Antibody recognition of the ribosome-associated inhibitor RaiA

The target was the translation inhibitor RaiA from a Dehalococcoidia bacterium, or possibly one domain of it. Its site ran from an N-terminal strand through a loop into an acidic helix. The binder was an antibody Fv.

Target sequence: MELLIIVRNLELNDSTEAYIQKKFAPLGRRLQGIGEAKVEIHRQPNRSAQDTVVVQVTLSVNHTLLRAEERAPTVNAAVDVAAQALDRQVMRYRDRHFAMKPLSVEEAASQMEFLGHEFFFFINAATSQYNVIYR

Starting binder: VH: EVQLVESGGGLVQPGGSLRLSCAASGFTFSDYRMNWVRQAPGKGLEWVSYIGRDGDITYYADSVKGRFTISRDNAKNSLYLQMNSLRAEDTAVYYCARTPPSYGSYNYFDHWGQGTLVTVSS VL: DIQLTQSPSSLSASVGDRVTITCQASQDIRDYLNWYQQKPGKAPKLLIYDATTLQTGVPSRFSGSGSGTDFTFTISSLQPEDIATYYCQQTLYYRITTFGGGTKVEIK

Co-folded model of the target and the binder:
């Protein structure tokens, strides 16, 4: 995953930049198909002290954009909150697309039993059609 | 007075190595991000490499990645470029350039050295 | 990779003429564009940053305008000492940068 950073009205030191990489790198391991991550960080000096730093993150995933925007007093704090918000979106995207990978009926049944679901949508590897299985 | 003075250029054969230095004076060197920019004879400017204030974060143009290593010694007010596996297309004047410690955080270069010529030829 | 296209690649003008150089970016770079002057045999010198802001000590005959993808550099009244090659530079993404191909300005 390539991380592209835009900065406005502040400067990142090496430790802060390394922190940004550390917080967003796990997302690239959790979700296949992330091409690049765009991180914008800017200071808004006319805002409250709680909201002086804004972090906006956009992930490009198979032509879909996942985006978070968060505010905090410091860069590290804003990055923390943005990473948490984006992690929730990555998990929701992954859950929605879990069945997009073609599976055999036996694989889909195993996934349904493993996850404890009463039904399971999937793409049948044999037919390339959406199927549902249920108890 | 802000000064940046490059040295270490010269004639080298393809596959050879050179180490460029940039001596800084007249400012607090450790507050500034540093870059190398090159210019082939009769050609335009090409960014080569970036180094952060502490020396821990580095970036390279694709054309030099894996062959060039940027480094700095803040105690000696010096910037370096180790150039290995040199090719004819690396022939250029090499400039060191500093980025101001402004809140703008843009990578523009408010001071440049006068450059040192590297010639890669058989 | 963000590409910058400068036009024209060269020009000749008389002393006192208004000179206009353009720089076009391959994507929206907001105001993250700078202009440099390089006189023959010399290092580049920063003239304009953030598309429109004159660097300290730069004569007011130099100006910059534009945002997004289309940028203009203007010398309102060309002087003999303005013989140089002019480069645009984009800095949208932190730590990485590209330059335009340059525009050579000569006196007729």
């Amino acid at each position: 995953m390539e991380l592209l950073i835009i900065v406005r009205n502040l400067e990142l030191n090496d430790s802060t930049e390394a922190y940004i990489q550390k917080k967003f790198a796990p997302l690239g391991r959790r979700l296949q198909g992330i091409g690049e991550a765009k991180v914008e960080i800017h200071r808004q000096p006319n805002r409250s002290a709680q909201d002086t730093v804004v972090v906006q993150v956009t992930l490009s995933v198979n032509h879909t954009l996942l985006r978070a925007e968060e505010r905090a007093p410091t860069v590290n704090a804003a990055v923390d909150v943005a990473a948490q918000a984006l992690d929730r979106q990555v998990m929701r995207y992954r859950d929605r697309h879990f069945a997009m990978k073609p599976l055999s009926v036996e694989e889909a049944a195993s996934q349904m039993e493993f996850l404890g679901h009463e039904f399971f949508f999937f793409i049948n590897a044999a037919t390339s059609q959406y199927n549902v299985i249920y108890r | 007075e802000v000064q940046l003075v490059e040295s270490g250029g010269g004639l080298v054969q393809p596959g050879g190595s050179l180490r460029l230095s940039c001596a800084a004076s007249g400012f607090t060197f450790s507050d500034y991000r540093m870059n190398w920019v090159r210019q082939a004879p009769g050609k335009g400017l090409e960014w080569v490499s970036y180094i952060g204030r502490d020396g821990d974060i580095t970036y390279y143009a694709d054309s030099v990645k894996g062959r060039f290593t940027i480094s700095r010694d803040n105690a000696k007010n010096s910037l370096y470029l180790q150039m290995n596996s040199l090719r004819a297309e690396d022939t250029a004047v090499y400039y060191c350039a500093r980025t101001p410690p402004s809140y703008g955080s843009y990578n523009y270069f408010d001071h440049w050295g006068q450059g040192t010529l590297v010639t890669v030829s058989s | 990779d963000i590409q910058l296209t400068q036009s024209p690649s060269s020009l000749s003008a008389s002393v006192g003429d208004r000179v206009t150089i353009t720089c076009q970016a391959s994507q929206d770079i907001r105001d993250y564009l700078n202009w440099y002057q390089q006189k023959p045999g010399k290092a580049p010198k920063l003239l304009i940053y953030d598309a429109t802001t004159l660097q300290t000590g730069v004569p007011s005959r130099f100006s910059g305008s534009g945002s997004g993808t289309d940028f203009t550099f203007t010398i309102s009244s060309l002087q003999p000492e303005d013989i140089a090659t002019y480069y645009c530079q984009q800095t949208l993404y932190y730590r990485i940068t590209t330059f335009g191909g340059g525009t050579k300005v000569e006196i007729k």

Target Leu4 to Arg8 formed the strand, Asn9 to Asn13 the loop, and Asp14 began the helix. Binder residues are labelled VH or VL and numbered sequentially along each chain; unlabelled residues are the target's. All structures and changes in binding were computed, not measured. Each design was built on, and compared with, the best so far, called the template.

The first design changed VH Gly52 to Asn, VH Arg53 to Ala, VH Asp56 to Ala and VL Arg30 to Lys. The arginines had formed salt bridges with Glu11 and Glu40, respectively, while VH Gly52 had grazed Asp14 and VH Asp56 had hydrogen-bonded to it through its backbone. The set was predicted to weaken binding greatly and was dropped. No reliable pose emerged, though losing a charge partner for Glu11 may have contributed.

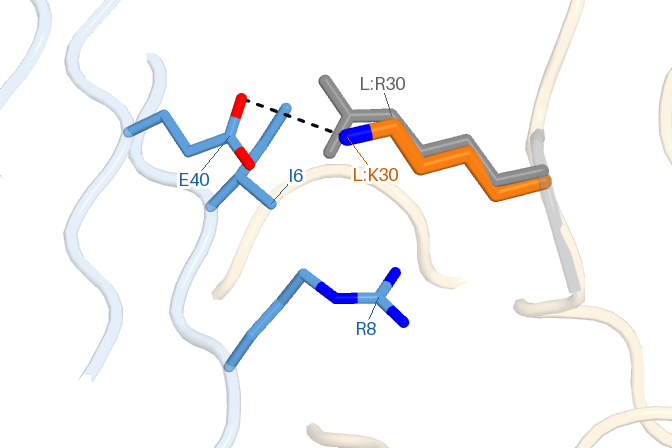
VL Arg30 to Lys near Ile6, Arg8 and Glu40, with the old side chain gray, the new orange and target residues blue. The close-ups each come from a single predicted structure, whose polar contacts are dashed; the description keeps to bonds found in a majority of the models.

The next design changed VH Ser102 to Gly, VH Tyr103 to Gly and VH Gly104 to Thr, all of which had only brushed the stretch from Arg8 to Glu11. It came out ahead in the prediction and became the template. The VH Gly102 backbone now hydrogen-bonded to Glu11, and VH Arg33 packed against that glutamate. The glycines may have let the main chain fit more closely, although no substitution was tested alone.

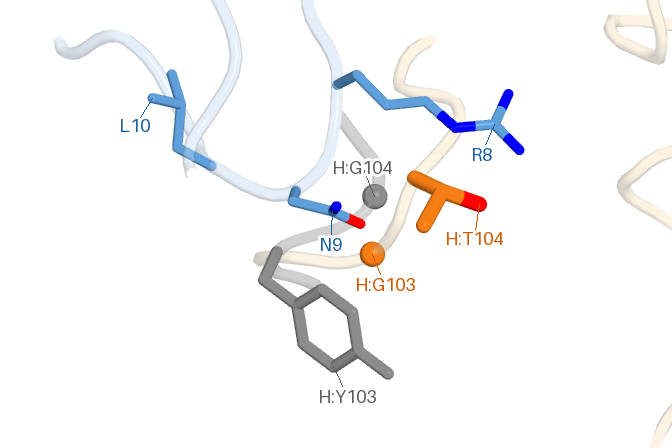
VH Tyr103 to Gly and VH Gly104 to Thr beside Arg8, Asn9 and Leu10.

VL Arg30 to Lys was then combined with VL Tyr93 to Phe and VL Tyr94 to Leu. The arginine had paired with Glu40, and VL Tyr93 had rested on Leu4 and Ile6. VL Tyr94 had covered Ile5, Val7, Leu12 and Glu17, hydrogen-bonding to the Ile5 and Leu12 backbones. The predicted effect was negative, and the template stayed. Lysine and phenylalanine preserved their predecessors' contacts, but leucine no longer reached Val7 or Leu12, a plausible source of the loss.

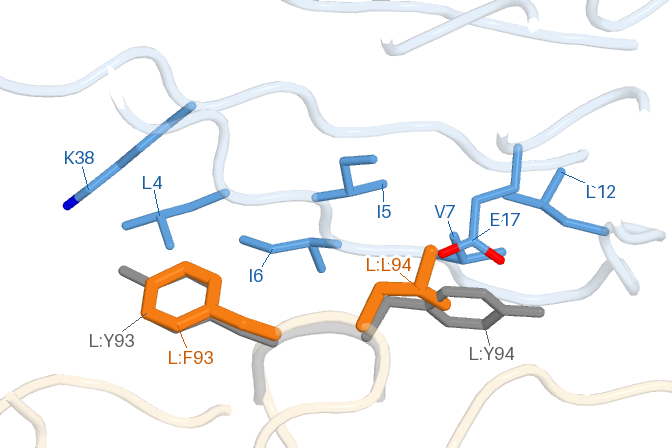
VL Tyr94 to Leu and VL Tyr93 to Phe against Leu4 to Val7, Leu12 and Glu17.

Another design changed VH Gly52 to Tyr, VH Thr99 to Ile, VL Leu33 to Phe and VL Arg95 to Asn. The glycine had scarcely met Asp14, the arginine had made a salt bridge with Glu17, and the other two had no steady target contact. Superior by the score, it became the template. VH Tyr52 packed on Leu12, Asn13, Asp14 and Glu17 and hydrogen-bonded to Glu17, while the VH Ile57 backbone gained a bond to Asp14. Filling this space probably outweighed the lost salt bridge, though the other substitutions may have helped.

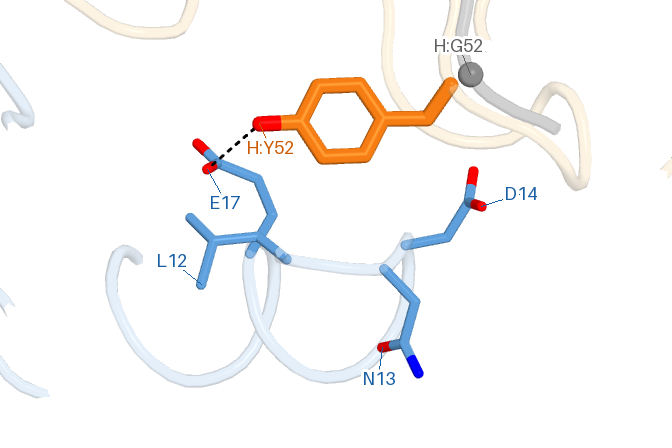
VH Gly52 to Tyr beside Leu12, Asn13, Asp14 and Glu17.

VH Arg33 to Asn, VH Ile57 to Thr and VH Gly102 to Leu followed together. The arginine had paired with Glu11, which the glycine lightly touched, and the isoleucine had lain on Asp14 and Glu17. This design fell far behind in the prediction and was discarded. Its pose was uncertain, but asparagine could not have supplied the charge that complemented Glu11.

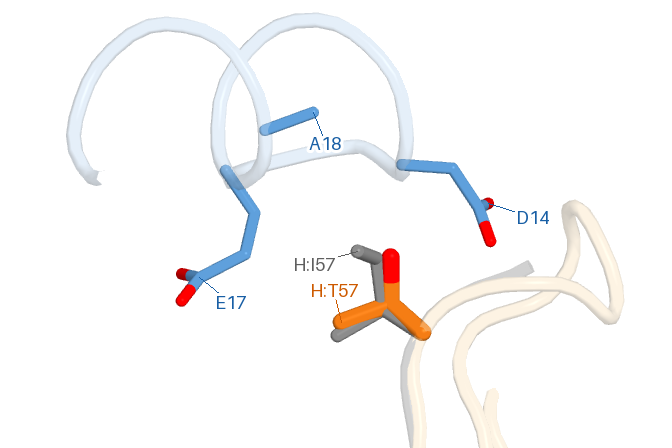
VH Ile57 to Thr near Asp14, Glu17 and Ala18, laid onto the template's pose.

The next design changed VH Tyr52 to Gly, VL Tyr32 to Leu and VL Thr52 to Ser. The VH tyrosine had covered the start of the helix, VL Tyr32 had packed on Ile6 and bonded to the Val7 backbone, and the threonine had no steady contact. The predicted effect was strongly negative, so the template was retained. No dependable pose was found, perhaps because two rings that both packed and hydrogen-bonded were gone.

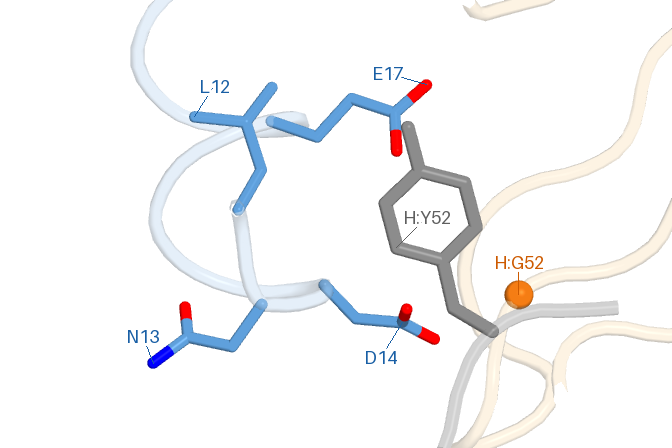
VH Tyr52 to Gly near Leu12, Asn13, Asp14 and Glu17.

A further design combined VH Tyr52 to Asp, VH Arg53 to Tyr, VL Tyr93 to Met and VL Tyr94 to Ser. The original VH pair had engaged the region from Glu11 to Glu17, and the VL pair had covered the strand. It was far inferior by the score and was set aside. The model could not place it with confidence. Adding an acid and removing a base beside an acidic surface was a likely handicap, as was losing the rings.

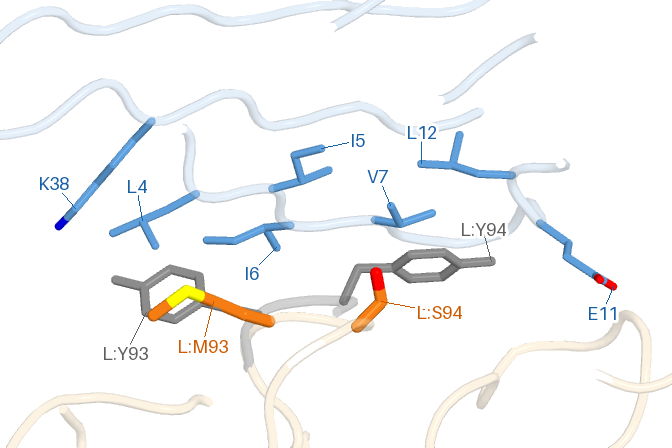
VL Tyr94 to Ser and VL Tyr93 to Met near Leu4 to Val7 and Leu12, laid onto the template's pose.

VH Gly55 to Met was tried alone, at a residue whose backbone had hydrogen-bonded to Asp14. It was predicted to weaken binding sharply and was not kept. Methionine made no steady contact, and neighbouring VH Asp56 also lost Asp14, although new polar contacts appeared elsewhere. This turn probably needed glycine's small size or backbone freedom.

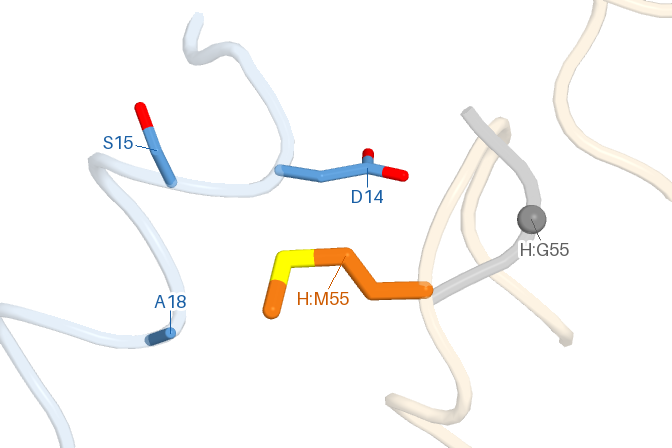
VH Gly55 to Met near Asp14, Ser15 and Ala18.

VL Tyr93 to Phe, also made alone, removed the hydroxyl from the ring that lay on Leu4 and Ile6. The design came out far behind in the prediction, leaving the template in place. It gave no trustworthy pose. The contacts did not explain this, since phenylalanine had preserved the packing in an earlier combination.

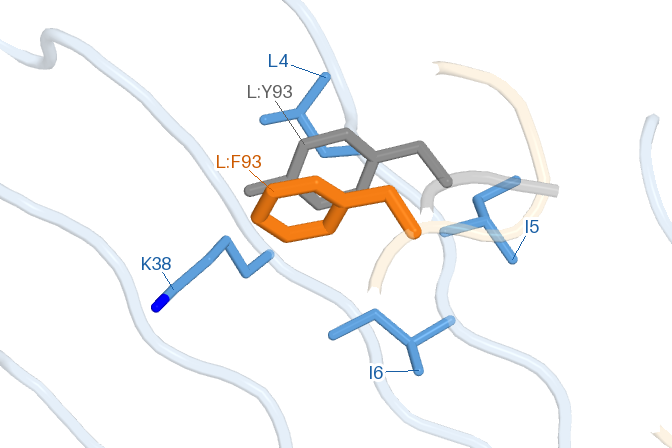
VL Tyr93 to Phe beside Leu4, Ile5, Ile6 and Lys38.

VL Tyr94 to Leu was next isolated. The tyrosine had packed on Ile5, Val7 and Leu12 and bonded to the Ile5 and Leu12 backbones. Binding was predicted to weaken, and the tyrosine stayed. Leucine kept both interactions with Ile5 but lost Val7 and Leu12, despite new hydrogen bonds from its neighbours. Spanning strand and loop apparently took a longer side chain with a polar tip.

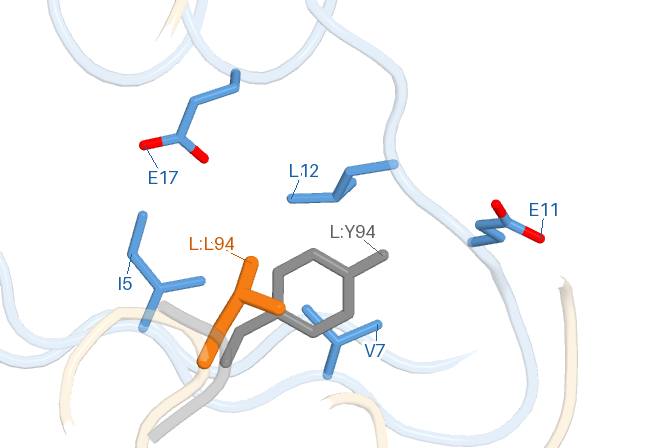
VL Tyr94 to Leu near Ile5, Val7, Leu12 and Glu17.

VH Tyr52 to Arg replaced the ring that had packed on Leu12, Asn13, Asp14 and Glu17. The predicted effect was large and negative, and the substitution was rejected. Arginine formed salt bridges with Asp14 and Glu17, yet the packing on Leu12 and Asn13 vanished. So did the VH Arg33 salt bridge to Glu11 and the backbone bonds from VH Gly55 and VH Asp56 to Asp14. Shape seemed to matter more here than complementary charge.

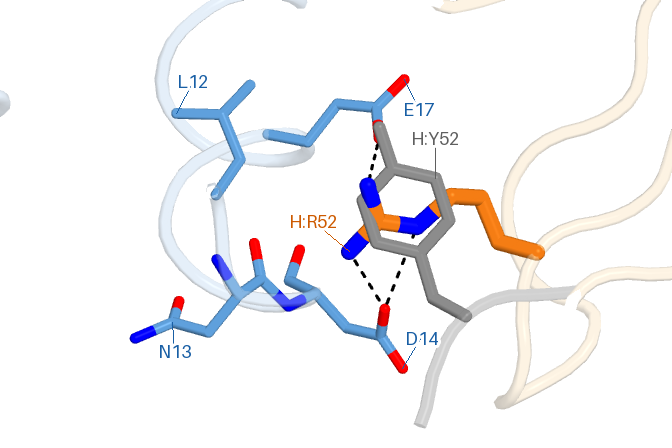
VH Tyr52 to Arg beside Leu12, Asn13, Asp14 and Glu17.

VH Tyr106 to Thr shortened a residue that had packed on Val7, Asn9 and Leu10 and bonded to the Leu10 backbone. This was predicted to strengthen binding, and the design became the template. Threonine only skimmed Arg8, but VH Gly103 gained backbone-to-backbone hydrogen bonds with Asn9 and Leu10, and VH Arg33 again packed on Glu11. The ring had probably held the two loops apart.

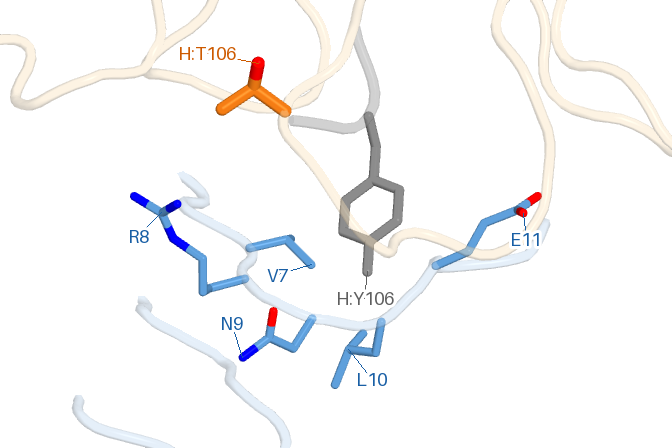
VH Tyr106 to Thr beside the stretch from Val7 to Glu11.

VH Gly102 to Thr was then joined with VL Tyr94 to Asp and VL Asn95 to Ile. The glycine backbone had bonded to Glu11, the tyrosine had spanned strand and loop, and the asparagine had brushed Ile5 and Glu17. The design proved far inferior by the score and was dropped. No convincing pose resulted; aspartate was presumably ill suited to the hydrophobic Ile5, Val7 and Leu12.

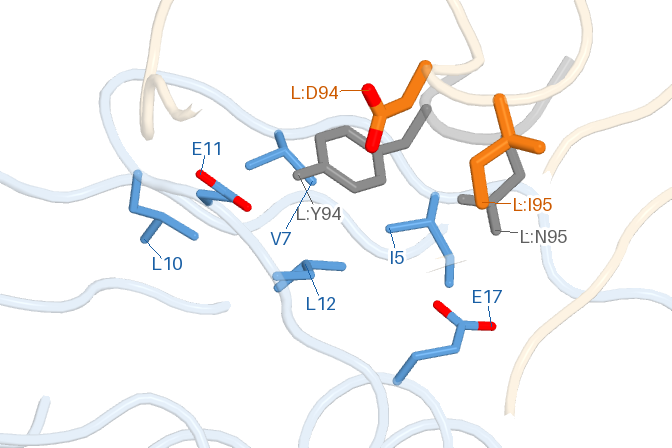
VL Tyr94 to Asp and VL Asn95 to Ile near Ile5, Val7, Leu12 and Glu17, laid onto the template's pose.

Another design changed VH Tyr52 to Ser, VL Leu92 to Asp, VL Tyr94 to Phe and VL Asn95 to Asp. The tyrosines had met Leu12 and its surroundings, the leucine had packed on Ile6, and the asparagine had lain near Glu17. It came out far behind in the prediction and was not adopted. With the pose unresolved, lost packing and new acids near Ile6 and Glu17 remained only possible causes.

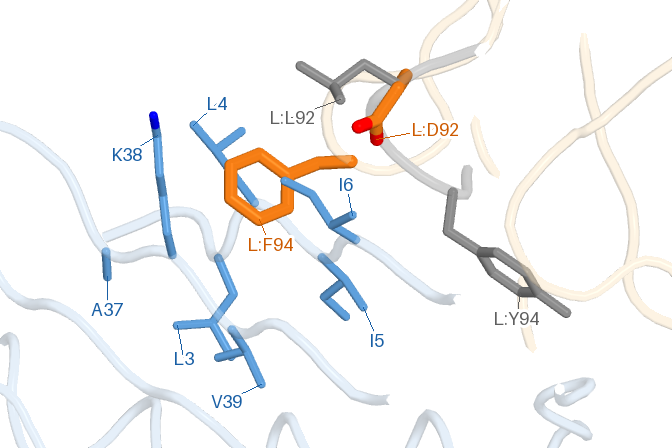
VL Tyr94 to Phe and VL Leu92 to Asp near Leu3 to Ile6 and Lys38, laid onto the template's pose.

The best design overall was the template completed by VH Tyr106 to Thr. It also carried VH Tyr52, Ile99, Gly102, Gly103 and Thr104, and VL Phe33 and Asn95. It was predicted to bind far better than the start, with a confidently modelled interface.

Final binder: VH: EVQLVESGGGLVQPGGSLRLSCAASGFTFSDYRMNWVRQAPGKGLEWVSYIYRDGDITYYADSVKGRFTISRDNAKNSLYLQMNSLRAEDTAVYYCARIPPGGTSTNYFDHWGQGTLVTVSS VL: DIQLTQSPSSLSASVGDRVTITCQASQDIRDYFNWYQQKPGKAPKLLIYDATTLQTGVPSRFSGSGSGTDFTFTISSLQPEDIATYYCQQTLYYNITTFGGGTKVEIK

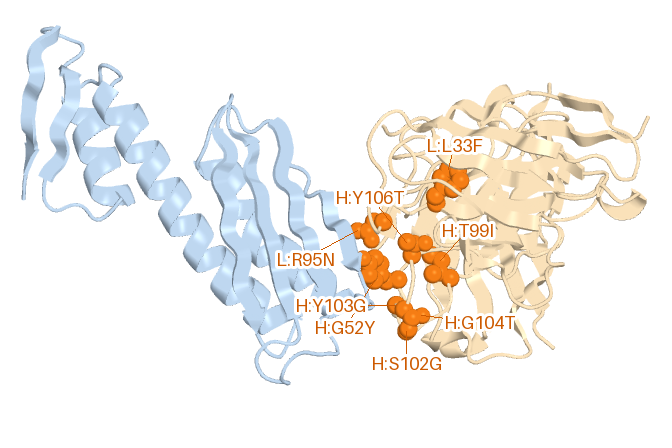
The final complex, with the target pale blue, the binder pale orange and side chains that differ from the start as orange spheres.

The predictions favored tyrosine at VH 52 over the start of the helix, and at VL 93 and VL 94 along the hydrophobic strand, beside VL Tyr32 and VL Leu92. They favored small residues at VH 55, 102, 103 and 106, where the main chain approached Asp14 or the target loop. The best design also kept VH Arg33 and VH Arg53 against Glu11, VL Arg30 against Glu40 and VL Asp31 against Arg8, although none was tested alone. The changes to avoid were bulk at those close approaches, loss of the anchoring tyrosines, and salt bridges gained at the expense of packing and backbone hydrogen bonds.